# Mutating a minibinder against an IS3/IS911 transposase

The target is an IS3/IS911 transposase from Actinomycetes, possibly just one domain of it: MPRPYPREFRDDVVRVARNRDDGVTIEQIATDFGVHPMTLTKWMRQADVDEGAKPGKSTNDSEVSPS

The starting design is a 94-residue minibinder: HLRELRRDVRRLLDIFEGYDRPFRFRVRFYREMGGDEEAIEEFLEAAEELDEFERRFNEMPDSPERLRRLRRMLRRALRRLRREVRRLRREMAQ

Backbone model:
Amino acid sequence: MPRPYPREFRDDVVRVARNRDDGVTIEQIATDFGVHPMTLTKWMRQADVDEGAKPGKSTNDSEVSPS
Amino acid sequence: HLRELRRDVRRLLDIFEGYDRPFRFRVRFYREMGGDEEAIEEFLEAAEELDEFERRFNEMPDSPERLRRLRRMLRRALRRLRREVRRLRREMAQ
């Protein structure tokens, strides 16, 4: 289970990534916080879904449920 | 373009806060374990500047030149902060 991070930590990291300055990459930010770049990208995508569309499944674990 | 400069500064301040909050408690713990005091001091010093930058941004009249200077100072402070965070993370991983 690849979820050792508190939700508050995830939210702060996503905010940093969304607001990042020009020339700063997702990989660099992931390195700063000690997370894998794919994990950060997944978190950013989930946050975009939550804000730009209807609220999705609000699970911290990506365990898929049948509809 | 003044609106864009203000947005840039706000954005940089938000980044600053994003680094400060997660590492504030971790730094206190690291200090108690005998961590590198110089790295801790550099991080805390940069984080304390956030309040000063925010006050300048909110209290000063809008001036493109002042906002560009504040943006430059913020970018430099952020670069230092990120360097110190990487140093702290590496040492805490021991």

Every structure and binding effect described here is computed, not measured.

Binder helix 1 lies against target Phe9, Asp12, Val16, Asn19 and Phe33. Binder helix 3 points arginines at target Asp21, in a loop, and Asp32, in a helix. Each mutant is made from the best binder so far, the baseline, and compared with it. Mutated residues always belong to the binder.

## Ile15Ala and Pro22Val

In helix 1, Ile15 touches target Asn19 and Arg20, and Pro22 touches target Phe9 and Asp12. Predicted binding after these mutations is stronger, making this the baseline.

Ala15 lets go of target Arg20, while Val22 adds target Phe33. Binder Asp14 gains a salt bridge and Arg11 loses one. Valine may cover the aromatic patch better, though either mutation could be responsible.

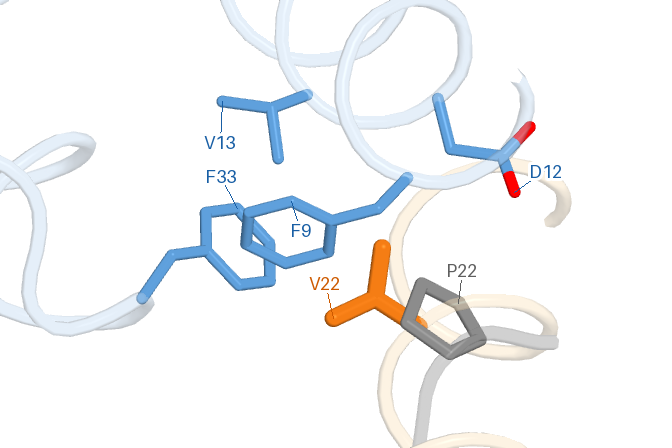
Pro22Val is shown with the old side chain gray, the new one orange, and target Phe9, Asp12, Val13 and Phe33 blue. Throughout, dashed lines are the polar contacts of just the one model drawn; the text counts only contacts that most of the models share.

## Arg82Tyr and Val85His

In helix 3, Arg82 forms a salt bridge with target Asp32, and Val85 rests on target Asp32 and Phe33. The pair is predicted to impair binding severely, so the baseline stays.

No reliable bound arrangement emerges. Lost charge pairing and added bulk are plausible causes.

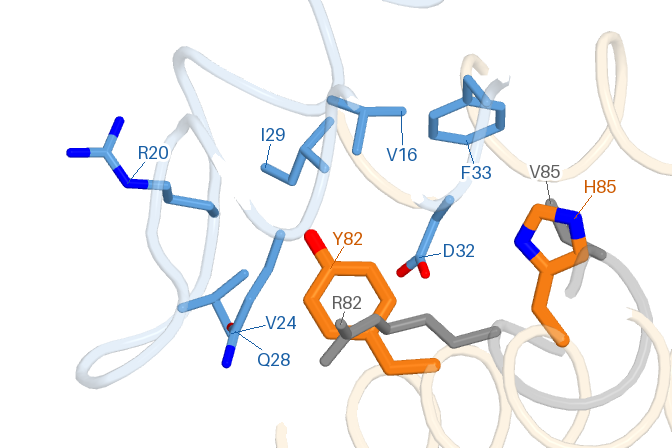
Arg82Tyr and Val85His appear with target Val24, Asp32 and Phe33.

## Gly18Tyr, Arg75Lys and Arg82Trp

Gly18 grazes target Asp12 and Val16, while Arg75 and Arg82 pair with target Asp21 and Asp32, respectively. What these mutations do, in the prediction, is reduce binding greatly, and they are dropped.

The binder cannot be placed with confidence. Lysine keeps its charge, so suspicion falls more on the large rings.

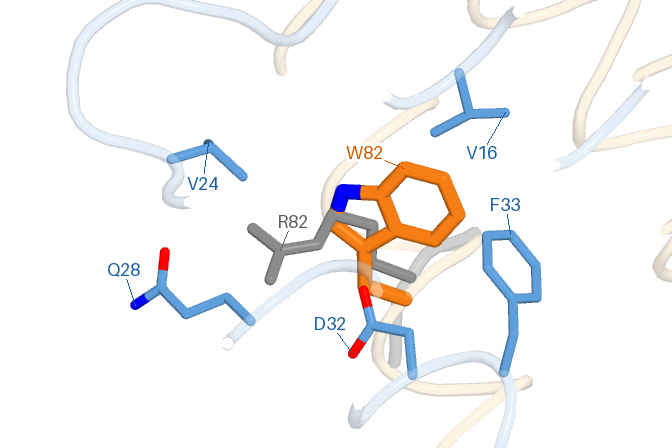
Arg82Trp is laid onto the baseline's pose beside target Val24, Gln28 and Asp32.

## Glu17Gln and Arg89Glu

Glu17 in helix 1 forms a salt bridge with target Arg15, and Arg89 in helix 3 touches target Gly34. Computed binding after these mutations is weaker, and the baseline holds.

Both new residues only brush the target. Gln17 gives up the salt bridge, and Glu89 may be repelled by target Asp32.

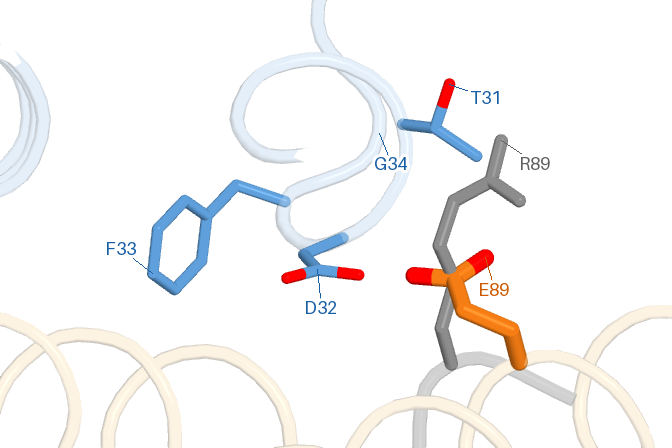
Arg89Glu appears with target Thr31, Asp32, Phe33 and Gly34.

## Asp14Ser

Asp14 in helix 1 pairs with target Arg15 and touches target Asn19. Asp14Ser is predicted to improve binding and is carried forward.

Ser14 touches both residues and hydrogen-bonds to target Asn19, while binder Arg89 gains a hydrogen bond to the target's Thr31 backbone. A small, neutral hydroxyl seems to fit here better than a charge, even at the price of a salt bridge.

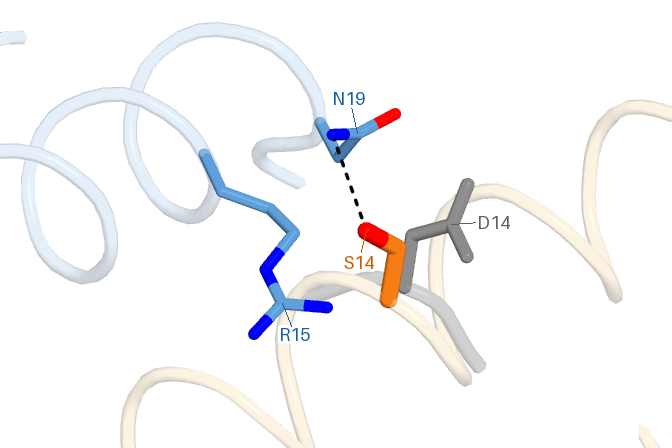
Asp14Ser appears with target Arg15 and Asn19.

## Arg11Phe and Arg89Glu

Arg11 in helix 1 touches target Asn19 and hydrogen-bonds to the target's Arg20 backbone; Arg89 bonds to its Thr31 backbone. What this pair is expected to do is reduce binding sharply, so it is discarded.

The model finds no dependable placement. Neither new side chain can donate those hydrogen bonds, which may contribute.

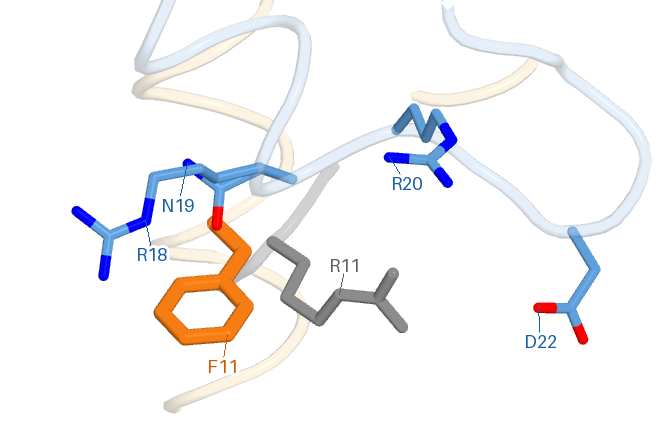
Arg11Phe appears with target Asn19, Arg20 and Asp22.

## Asp51Glu, Phe53Tyr and Leu74Ile

Asp51 and Phe53 in helix 2 and Leu74 in helix 3 make no lasting target contact. Modelled binding after these mutations is stronger, and all three enter the baseline.

The replacements also stay off the target. Binder Phe23 regains contact with target Phe33, while binder Arg26 and Ser14 lose contacts. These shifts do not clearly explain the gain.

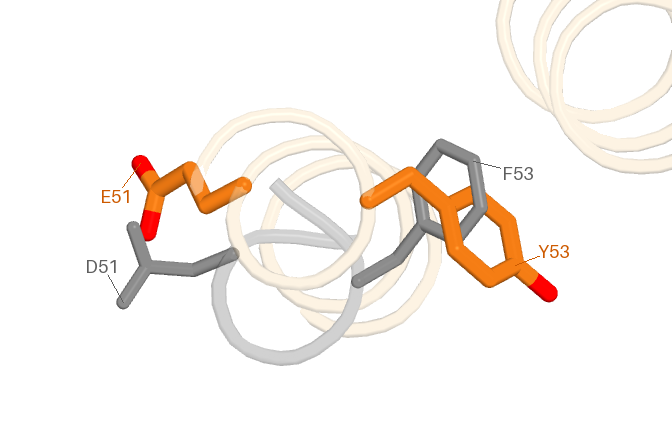
Asp51Glu and Phe53Tyr are shown with the old binder laid onto the new pose and no target residue nearby.

## Leu12Asn and Arg82Val

Leu12 in helix 1 rests against target Asp21, and Arg82 pairs with target Asp32. The mutations are predicted to impair binding and are not kept.

Asn12 hydrogen-bonds to target Asp21, but Val82 scarcely reaches target Asp32, and binder Val85 loses contact with it. The new bond probably cannot repay the lost salt bridge and packing.

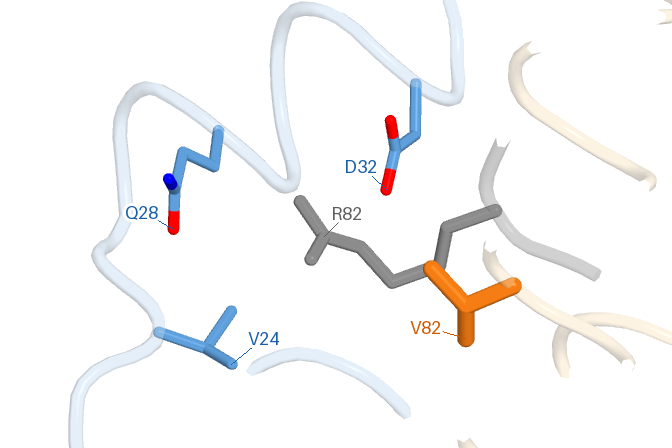
Arg82Val appears with target Val24, Gln28 and Asp32.

## Gly18Ala

Gly18 in helix 1 lies just within reach of target Asp12 and Val16. What Gly18Ala does, by computation, is reduce binding greatly, so glycine stays.

Ala18 presses on target Asp12, and binder Ser14 loses its packing against target Asn19. Alanine usually favors helices, but here even a methyl group may hold the two surfaces apart.

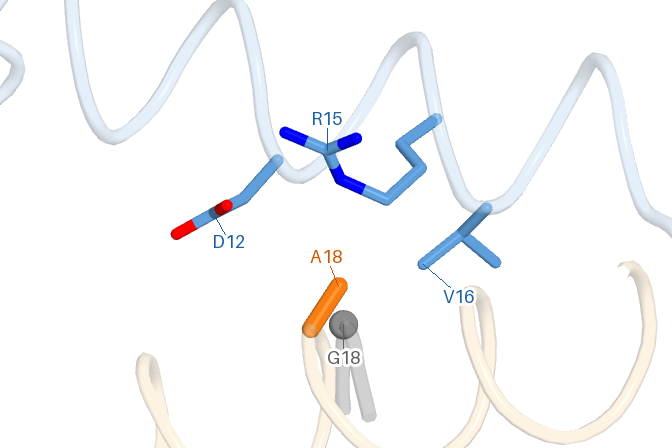
Gly18Ala appears with target Asp12, Arg15 and Val16.

## Val27Ile and Glu91Ala

Neither Val27 in helix 1 nor Glu91 in helix 3 touches the target consistently. Predicted binding after these mutations is stronger, giving a new baseline.

Ile27 and Ala91 form no steady contacts either, so the interface offers no explanation.

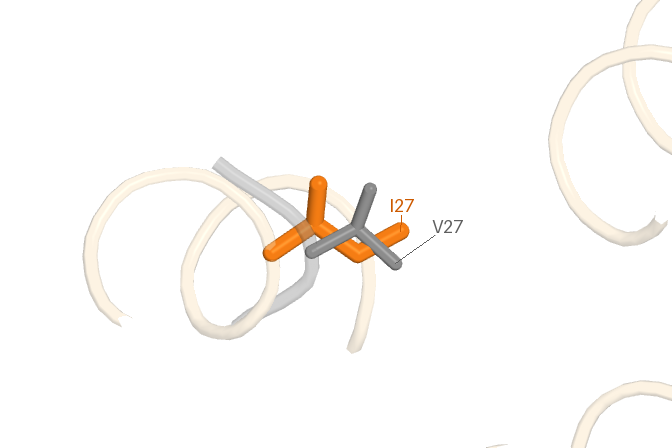
Val27Ile is shown with no target residue close enough to draw.

## Glu17Pro, Phe23Arg and Arg89Tyr

Glu17 pairs with target Arg15. Phe23 and Arg89 touch target Phe33, and Arg89 also bonds to the target's Thr31 backbone. These mutations are expected to impair binding severely, leaving the baseline unchanged.

No trustworthy complex results. Proline may distort helix 1, and the other changes may disrupt contacts around target Phe33.

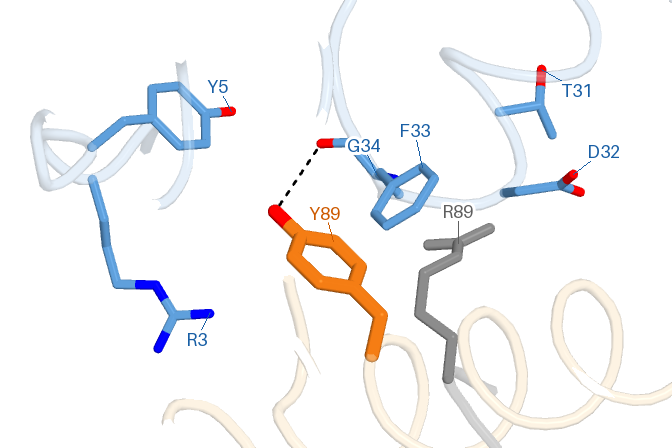
Arg89Tyr appears with target Tyr5, Thr31, Phe33 and Gly34.

## Tyr19Met, Arg75His and Arg82Asn

Tyr19 in helix 1 lies against target Val16, Asp32 and Phe33, hydrogen-bonding to the aspartate. Arg75 and Arg82 pair with target Asp21 and Asp32. Computed binding after these mutations is far weaker, and they are set aside.

The binder's position becomes uncertain, perhaps because both target aspartates lose partners at once.

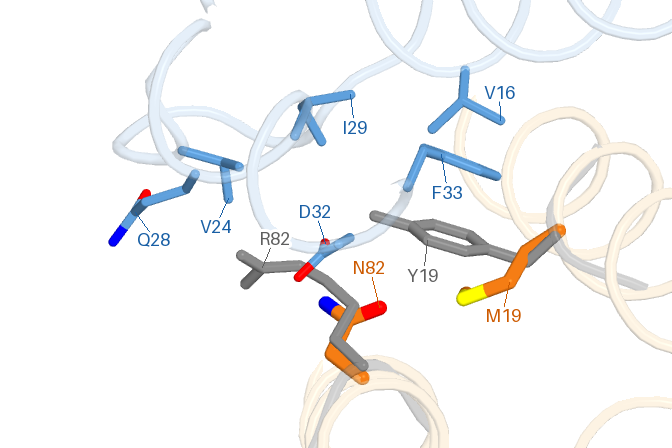
Tyr19Met and Arg82Asn are laid onto the baseline's pose beside target Val16, Asp32 and Phe33.

## Ser14Gln and Arg89Tyr

Ser14 now hydrogen-bonds to target Arg15 and touches target Asn19. Arg89 engages target Phe33 and the Thr31 backbone. The pair is predicted to impair binding, and the baseline stands.

Gln14 touches the same neighbors without a hydrogen bond, and Tyr89 rests on target Gly34 instead. Losing hydrogen bonds at both positions is a likely cost.

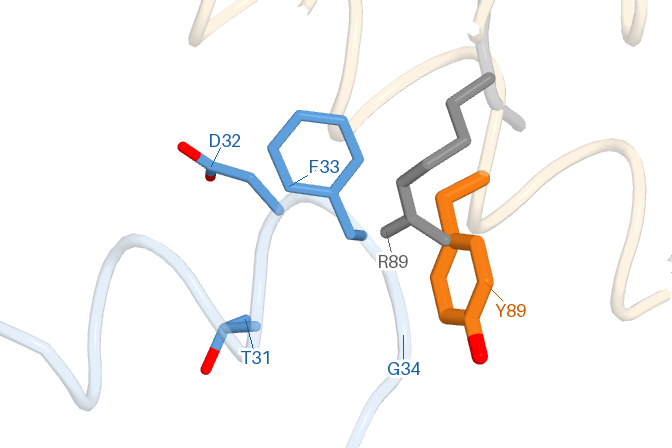
Arg89Tyr appears with target Thr31, Asp32, Phe33 and Gly34.

## Tyr19Trp and Arg75Lys

Tyr19 covers target Val16 and Phe33 and bonds to target Asp32, while Arg75 pairs with target Asp21. What these mutations do, in the model, is reduce binding greatly, so neither is kept.

Lys75 preserves the salt bridge. Trp19 reaches target Ile29 but loses Asp32, and binder Ala15 leaves target Val16. This suggests the larger ring, lacking a hydroxyl, is the problem, though it is not tested alone.

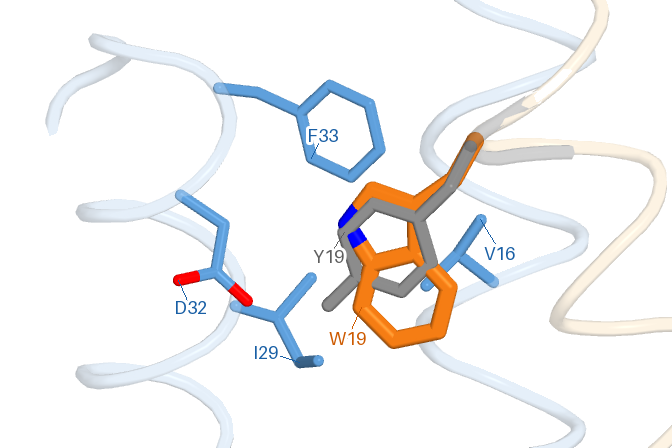
Tyr19Trp appears with target Val16, Ile29, Asp32 and Phe33.

## Arg11Met

Arg11 touches target Asn19, bonds to the target's Arg20 backbone and pairs with its Asp22. Predicted binding after Arg11Met is about the same, and the baseline keeps arginine.

Met11 retains only the contact with target Asn19. The polar contacts apparently add little, perhaps because water competes for them.

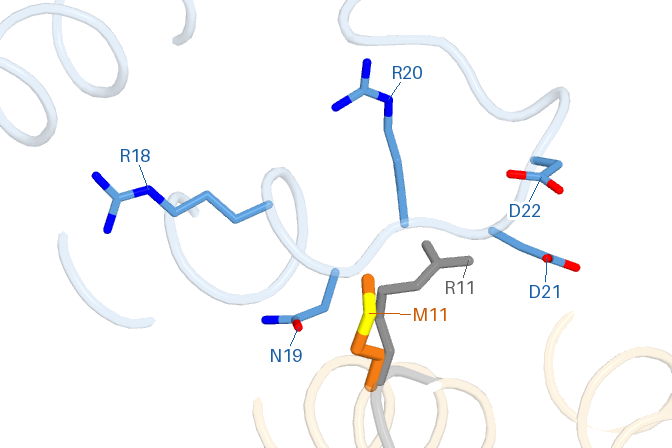
Arg11Met appears with target Asn19, Arg20 and Asp22.

## Ala15Gln and Arg26Met

In helix 1, Ala15 sits against target Val16 and Asn19, and Arg26 skims target Phe9 and Phe33. The pair is expected to impair binding severely and is dropped.

Gln15 adds target Arg20 and a hydrogen bond to its Asp21 backbone, while Met26 remains peripheral. Binder Val22 and Phe25 gain contacts, but binder Phe23 and Arg89 leave target Phe33. The longer glutamine may shift the binder, so new contacts need not mean a better fit.

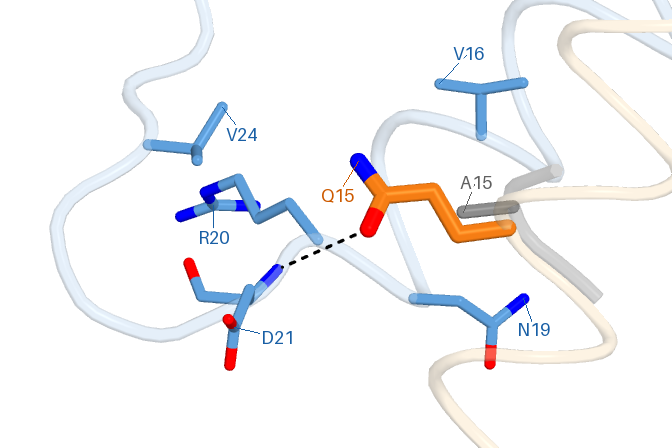
Ala15Gln appears with target Val16, Asn19, Arg20 and Asp21.

## The resulting design

The best design carries Asp14Ser, Ile15Ala, Pro22Val, Val27Ile, Asp51Glu, Phe53Tyr, Leu74Ile and Glu91Ala, and is predicted to bind far better than the start.

Its sequence is: HLRELRRDVRRLLSAFEGYDRVFRFRIRFYREMGGDEEAIEEFLEAAEELEEYERRFNEMPDSPERLRRLRRMIRRALRRLRREVRRLRRAMAQ

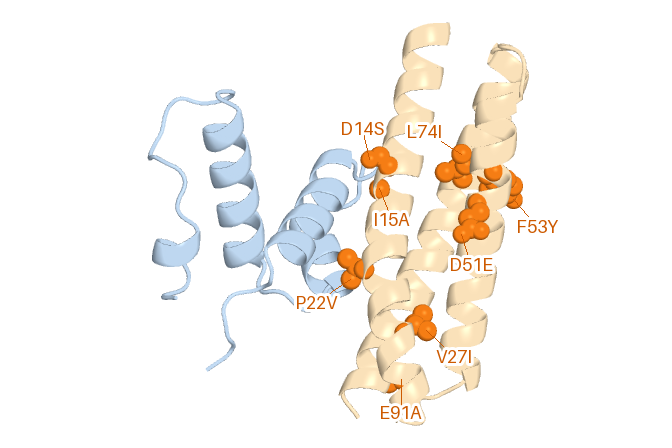
The whole complex shows the target in pale blue, the binder in pale orange and the changed side chains as orange spheres.

## What this target wants from a binder

Along binder helix 1, the predictions favor small residues facing target Asp12, Arg15, Val16 and Asn19. Single mutations support Gly18 and Ser14, while Ala15 rests on paired ones. They also favor covering target Phe33 with binder Tyr19, Val22 and Phe23, the tyrosine hydrogen-bonding to target Asp32.

Around this patch, the favored design matches charges: binder Glu17 with target Arg15, binder Arg75 with target Asp21, and binder Arg82 and Arg86 with target Asp32. Binder Arg89 bonds to the target backbone, whereas position 11 tolerates methionine.

The predictions argue against any side chain at binder position 18. With less certainty, since these mutations come in combinations, they also discourage bulk at 14 and 15 and replacing Glu17, Tyr19, Arg82 or Arg89.